Designing an antibody Fv against a Paraburkholderia HTH marR-type domain-containing protein

The target is an HTH marR-type domain-containing protein from Paraburkholderia: MALRRTGDLVIHEIDAGLSDFAVNFLQLSMLVAIASGRAHSPAGIAQKLDVDRAVVTRALDKLEANHFVQRRRSVDDRRNVLVSLTEPGAISFNKLCNVASAILRARLGKVPSGECEHLQCLLALVRGVSNV

The starting Fv, numbered sequentially along each chain, is: VH: EVQLVQSGPELKKPGASVKVSCKASGYTLTGLEINWVRQAPGQGLEWMGWIEVSDSETTYADDFKGRFVFSLDTSVSTAYLQISSLKAEDTAVYYCERRTGTSNWGQGTLVTVSS VL: DIQVTQSPSSLSASVGDRVTITCITSTDEDSDLNWYQQKPGKVPKLLISGNTRLQPGVPSRFSGSGSGTDFTLTISSLQPEDVATYYCLQASRYVYTFGQGTKVEIK

All structures here are modelled, so every effect on binding is a prediction rather than a measurement.

The first design changes heavy-chain Tyr27, which grazes target Asp8 from CDR-H1, to Ile. In the model, this looks like a wash. Ile rests more fully against Asp8, apparently to little benefit, and Tyr stays.

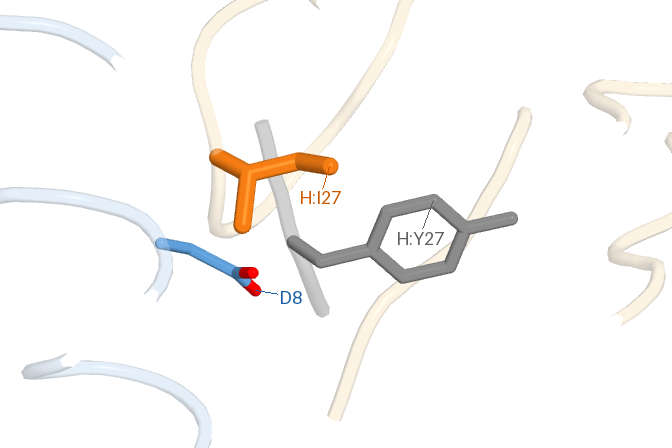
Heavy-chain Tyr27 to Ile beside target Asp8, with the old side chain gray, the new one orange and the target blue. These views use one predicted model apiece and draw its polar contacts as dashes; some don't hold up in repeat predictions, and the text doesn't count them.

Light-chain Ser92, in CDR-L3 at the edge of target Ala54 and Arg58, becomes Arg. The complex is predicted to be tighter, and the substitution is kept. Arg92 itself only brushes Ala54, but light-chain Tyr96 now settles against that residue, so the benefit may be indirect.

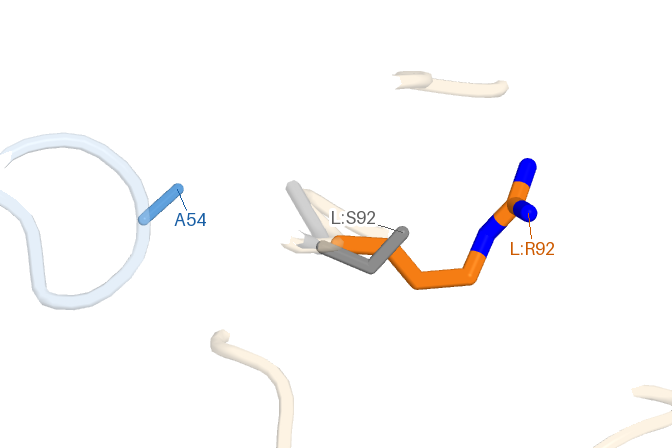
Light-chain Ser92 to Arg beside target Ala54.

The next design combines heavy-chain Tyr27 to Arg, heavy-chain Ser54 to Ala and light-chain Ala91 to Thr. The old residues respectively lean on target Arg4, hydrogen-bond to Asn24 and graze Ala54. The set appears inconsequential for predicted binding and is dropped. Arg27 gains a salt bridge to target Asp8 while the Asn24 bond disappears, so the effects may cancel.

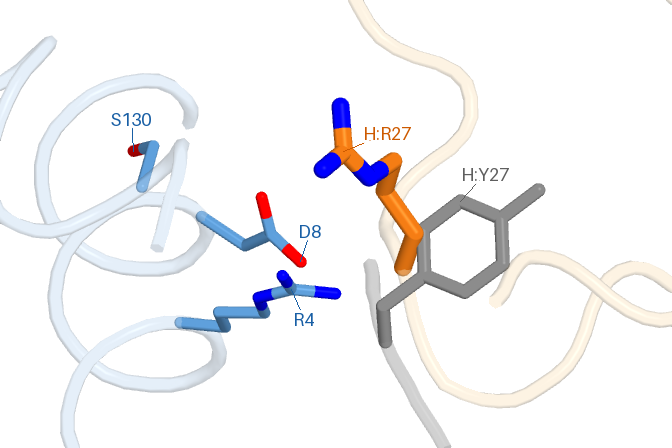
Heavy-chain Tyr27 to Arg, with target Arg4, Asp8 and Ser130.

Heavy-chain Gly26 to Leu comes with light-chain Ser31 to Tyr and Tyr94 to Leu. Gly26 and Ser31 skim target Arg5 and Arg53, while Tyr94 lies against Arg58 and hydrogen-bonds to Asp61. Predicted affinity falls sharply. No reliable binding arrangement emerges, so the loss cannot be assigned to one substitution.

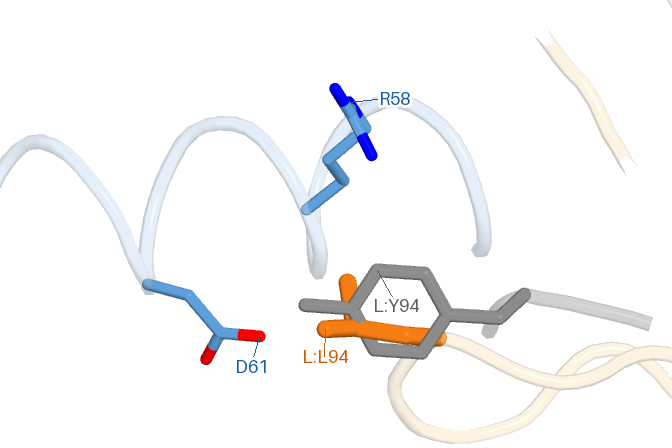
Light-chain Tyr94 to Leu, with target Arg58 and Asp61.

Heavy-chain Arg99, which forms a salt bridge from CDR-H3 to target Asp52, becomes Gln. Computationally, this looks like a downgrade. Gln hardly reaches target Asp52 and Val55. Light-chain Asn34 picks up a hydrogen bond to Asp52, probably a poor replacement for a charge pair.

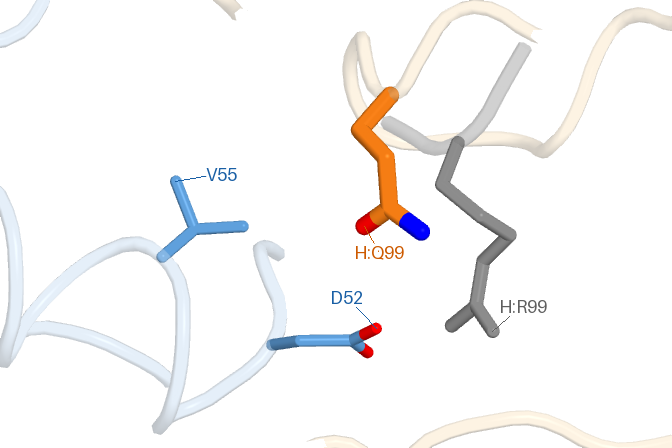
Heavy-chain Arg99 to Gln, with target Asp52 and Val55.

In CDR-H2, heavy-chain Ser54 to Asp replaces a hydrogen-bond partner of target Asn24. The modelled complex is likely looser than with the best design so far, although Asp keeps that bond and adds a salt bridge to target Lys62. Heavy-chain Glu52, Asp55 and Glu57 already surround this lysine, so another acid may cost more in repulsion than it returns.

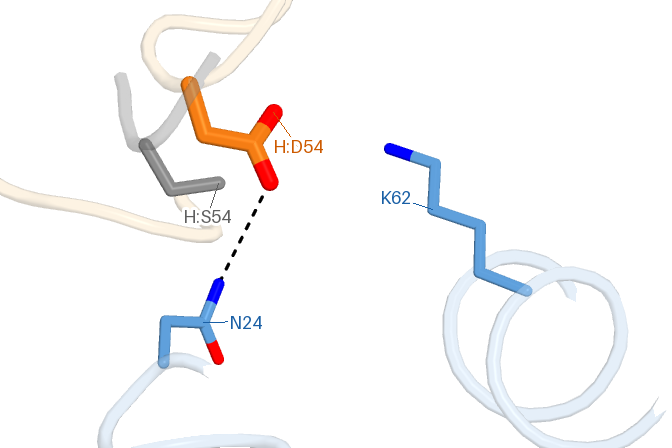
Heavy-chain Ser54 to Asp, with target Asn24 and Lys62.

Heavy-chain Glu33, in CDR-H1, pairs with target Arg58 while sitting near the like-charged Asp52. Changing it to Trp appears highly detrimental to predicted binding. Trp lies against target Val55 and Arg58, but light-chain Arg93 and Tyr96 lose their hydrogen bonds to Arg58. The bulky ring probably disrupts this polar network, even though heavy-chain Glu57 takes over a salt bridge to Arg58.

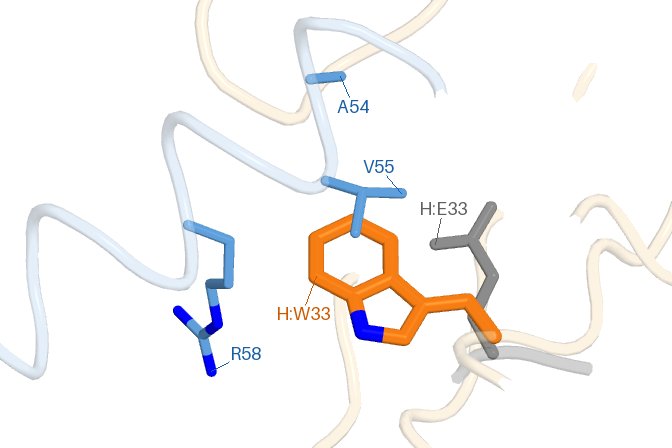
Heavy-chain Glu33 to Trp, with target Ala54, Val55 and Arg58.

Heavy-chain Gly101 to Asn joins light-chain Ser31 to Leu and Tyr96 to Glu. Gly101 shares a backbone hydrogen bond with target Asp50, Ser31 skims Arg53, and Tyr96 touches Ala54 and hydrogen-bonds to Arg58. Expected affinity is much worse, and the model finds no convincing complex. Losing Tyr96 is one possible cause, but it is not isolated here.

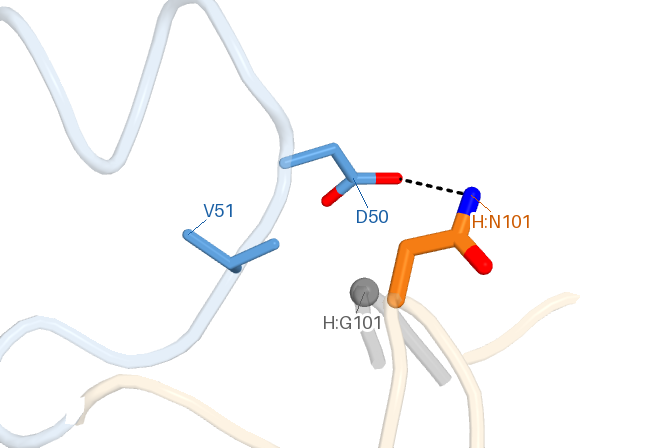
Heavy-chain Gly101 to Asn, with target Asp50 and Val51.

Heavy-chain Ser56 to Gly and Arg99 to Gln accompany light-chain Tyr94 to Lys. Ser56 has no lasting contact, Arg99 pairs with target Asp52, and Tyr94 engages Arg58 and Asp61. In the model, this looks like a major downgrade. The Asp52 salt bridge goes and Lys94 finds no stable partner. Since Gln99 alone costs less, the other substitutions probably add to the damage.

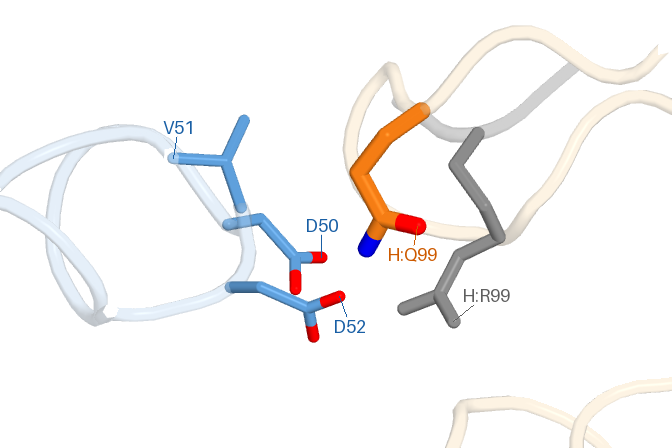
Heavy-chain Arg99 to Gln, with target Asp50, Val51 and Asp52.

Light-chain Tyr96 to Phe alters the CDR-L3 residue that touches target Ala54 and hydrogen-bonds to Arg58. The complex is predicted to be far looser than with the best design so far. Phe keeps the Ala54 contact and lacks only the hydroxyl, which points to the Arg58 hydrogen bond as the important feature.

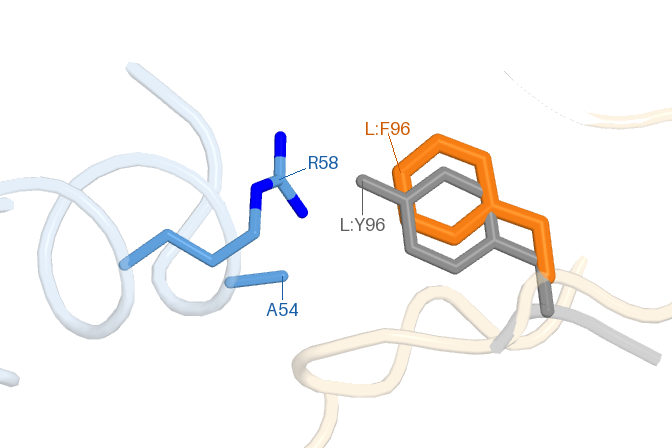
Light-chain Tyr96 to Phe, with target Ala54 and Arg58.

In the same loop, light-chain Ala91, in faint contact with target Ala54, becomes Leu. This appears beneficial to predicted binding and is carried forward. Leu reaches target Asp52, while light-chain Asp32 no longer sits close to that acid. A hydrogen bond to target Arg53 is lost at Asp32 and another gained at light-chain Asp30. Better filling and less repulsion may both help.

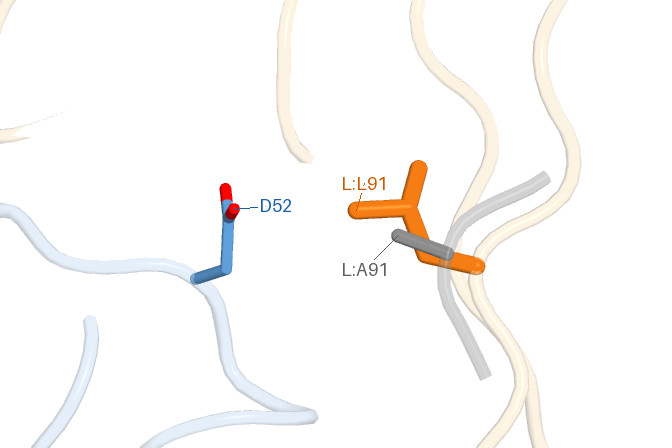
Light-chain Ala91 to Leu beside target Asp52.

Heavy-chain Arg99, now lying against target Asp52 as well as pairing with its charge, becomes Tyr. Computed affinity drops steeply. Tyr hydrogen-bonds to Asp52, but the binder shifts and heavy-chain Gly101 loses its bond to target Asp50. As with Gln, a neutral side chain seems unable to replace the positive charge.

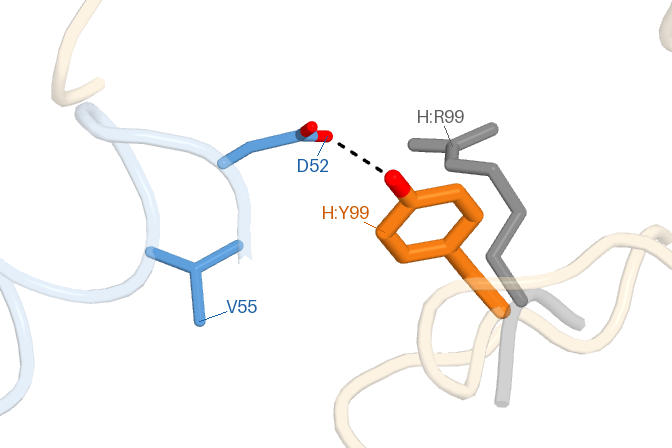
Heavy-chain Arg99 to Tyr, with target Asp52 and Val55 and the old binder laid onto the new pose.

Light-chain Ser31 to Asp, Arg53 to Tyr and Tyr96 to Leu come together. Ser31 skims target Arg53, light-chain Arg53 in CDR-L2 pairs with target Asp50, and Tyr96 holds target Ala54 and Arg58. Computationally, this looks like a severe downgrade. There is no dependable structure to inspect, though removing both a salt bridge and the Tyr96 hydroxyl is a plausible cause.

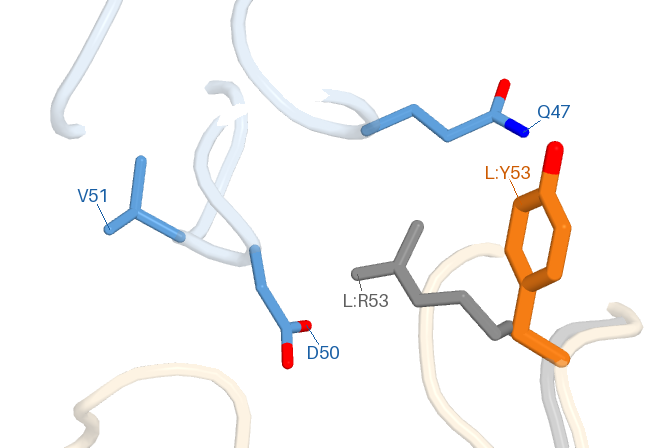
Light-chain Arg53 to Tyr, laid onto the earlier pose, with target Gln47, Asp50 and Val51.

Heavy-chain Gly26 to Arg is combined with light-chain Leu91 to Thr and Tyr96 to Phe. Gly26 grazes target Asp8, Leu91 rests on Asp52, and Tyr96 engages Ala54 and Arg58. The modelled complex is likely much looser than with the best design so far. Arg26 finds no steady partner, Thr91 gives up the Asp52 contact, and Phe96 cannot hydrogen-bond to Arg58, a loss that may suffice by itself.

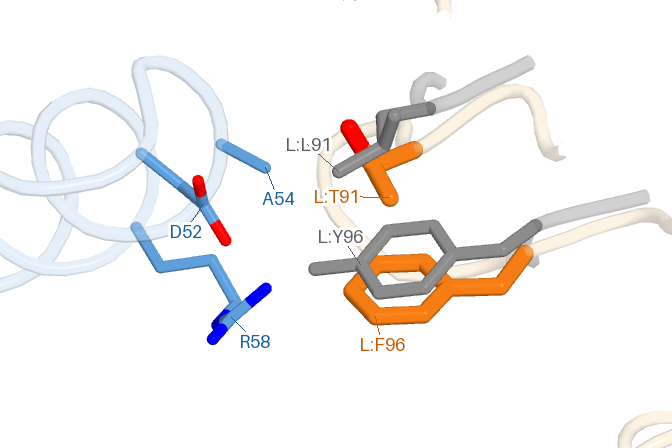
Light-chain Tyr96 to Phe and Leu91 to Thr, with target Asp52, Ala54 and Arg58.

Heavy-chain Gly101, bonded backbone to backbone with target Asp50, becomes Arg. The substitution appears inconsequential for predicted binding and is not kept. Arg exchanges that bond for contact with Asp50 and a hydrogen bond to the target Arg127 backbone, seemingly an even trade.

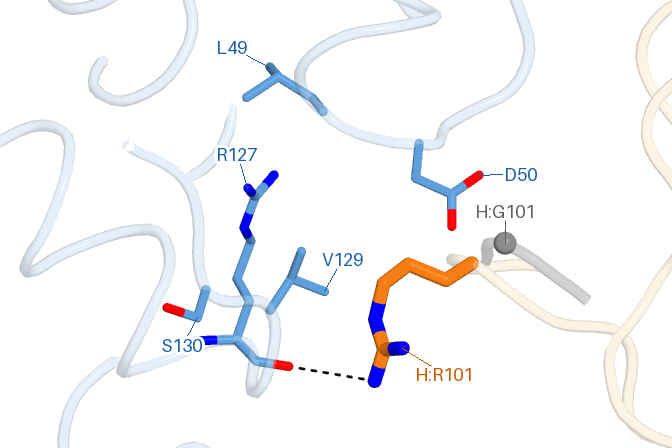
Heavy-chain Gly101 to Arg, with target Leu49, Asp50, Arg127, Val129 and Ser130.

Heavy-chain Asp55 to Trp comes with light-chain Leu91 to Tyr and Tyr94 to Lys. Asp55 pairs with target Lys62, while Leu91 and Tyr94 lie against Asp52 and Arg58. Predicted affinity worsens greatly. The binder cannot be placed with confidence, so the contacts offer no explanation.

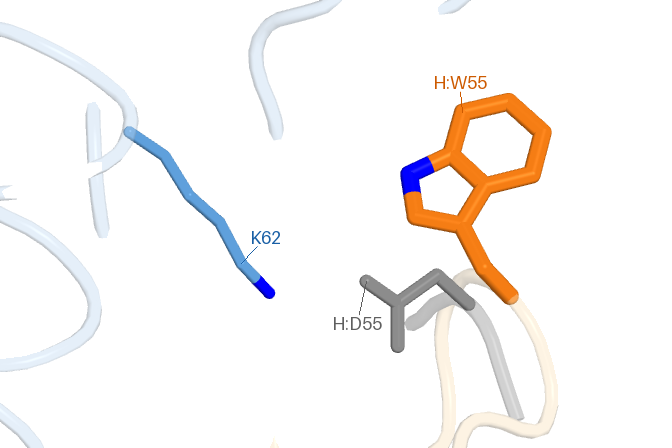
Heavy-chain Asp55 to Trp, laid onto the earlier pose, with target Lys62.

Heavy-chain Tyr27 to Ile and Thr28 to Phe join light-chain Asp30 to Leu. Here Tyr27 has no lasting contact, Thr28 brushes target Asp8 and Ile11, and Asp30 makes a salt bridge and a backbone hydrogen bond to target Arg53. In the model, this looks like an upgrade, and all three are kept. Ile27 meets target Asp8 and Ile11, while Phe28 has no steady partner. Leu30 retains the backbone bond and touches target Ala54, although light-chain positions 30 and 32 both lose salt bridges to target Arg53. Heavy-chain Leu29, Thr30 and Leu32 gain contacts with target Ile11, Asn24 and Val51. Broader nonpolar contact may explain the gain, but no single substitution can take credit, and Ile27 alone made little difference earlier.

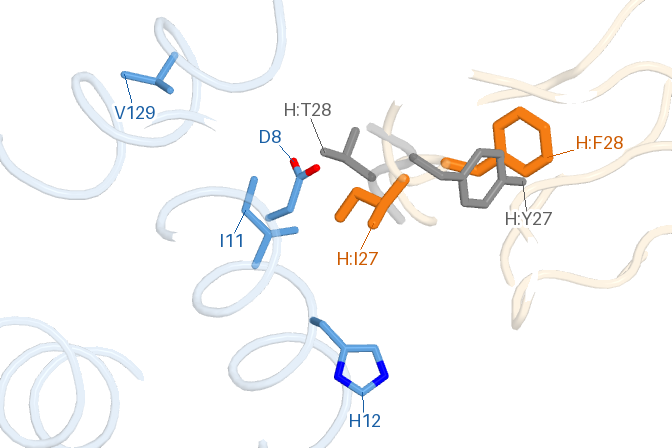
Heavy-chain Tyr27 to Ile and Thr28 to Phe, with target Asp8, Ile11, His12 and Val129.

The best design overall carries heavy-chain Ile27 and Phe28 with light-chain Leu30, Leu91 and Arg92, and is predicted to bind far better than the start: VH: EVQLVQSGPELKKPGASVKVSCKASGIFLTGLEINWVRQAPGQGLEWMGWIEVSDSETTYADDFKGRFVFSLDTSVSTAYLQISSLKAEDTAVYYCERRTGTSNWGQGTLVTVSS VL: DIQVTQSPSSLSASVGDRVTITCITSTDELSDLNWYQQKPGKVPKLLISGNTRLQPGVPSRFSGSGSGTDFTLTISSLQPEDVATYYCLQLRRYVYTFGQGTKVEIK

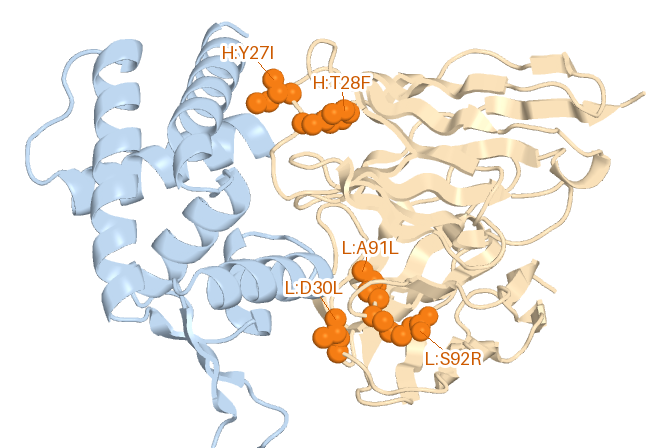
The whole final complex, with the target pale blue, the binder pale orange and the changed side chains as orange spheres.

The predictions favor a binder that preserves a polar core. Target Arg58 wants an acid at heavy-chain 33 and the hydroxyl of light-chain Tyr96, and target Asp52 wants the positive charge of heavy-chain Arg99. Around them, the best design keeps light-chain Arg53 against target Asp50, light-chain Tyr94 against target Arg58, and the heavy-chain CDR-H2 acids around target Lys62, though none of these is tested alone.

Predicted gains come from Leu at light-chain 91, Arg at light-chain 92, and the combined hydrophobic residues at heavy-chain 27 and 28 and light-chain 30. The models advise against swapping the core's charged residues for aromatic or neutral ones, removing the Tyr96 hydroxyl, or adding another acid at heavy-chain 54.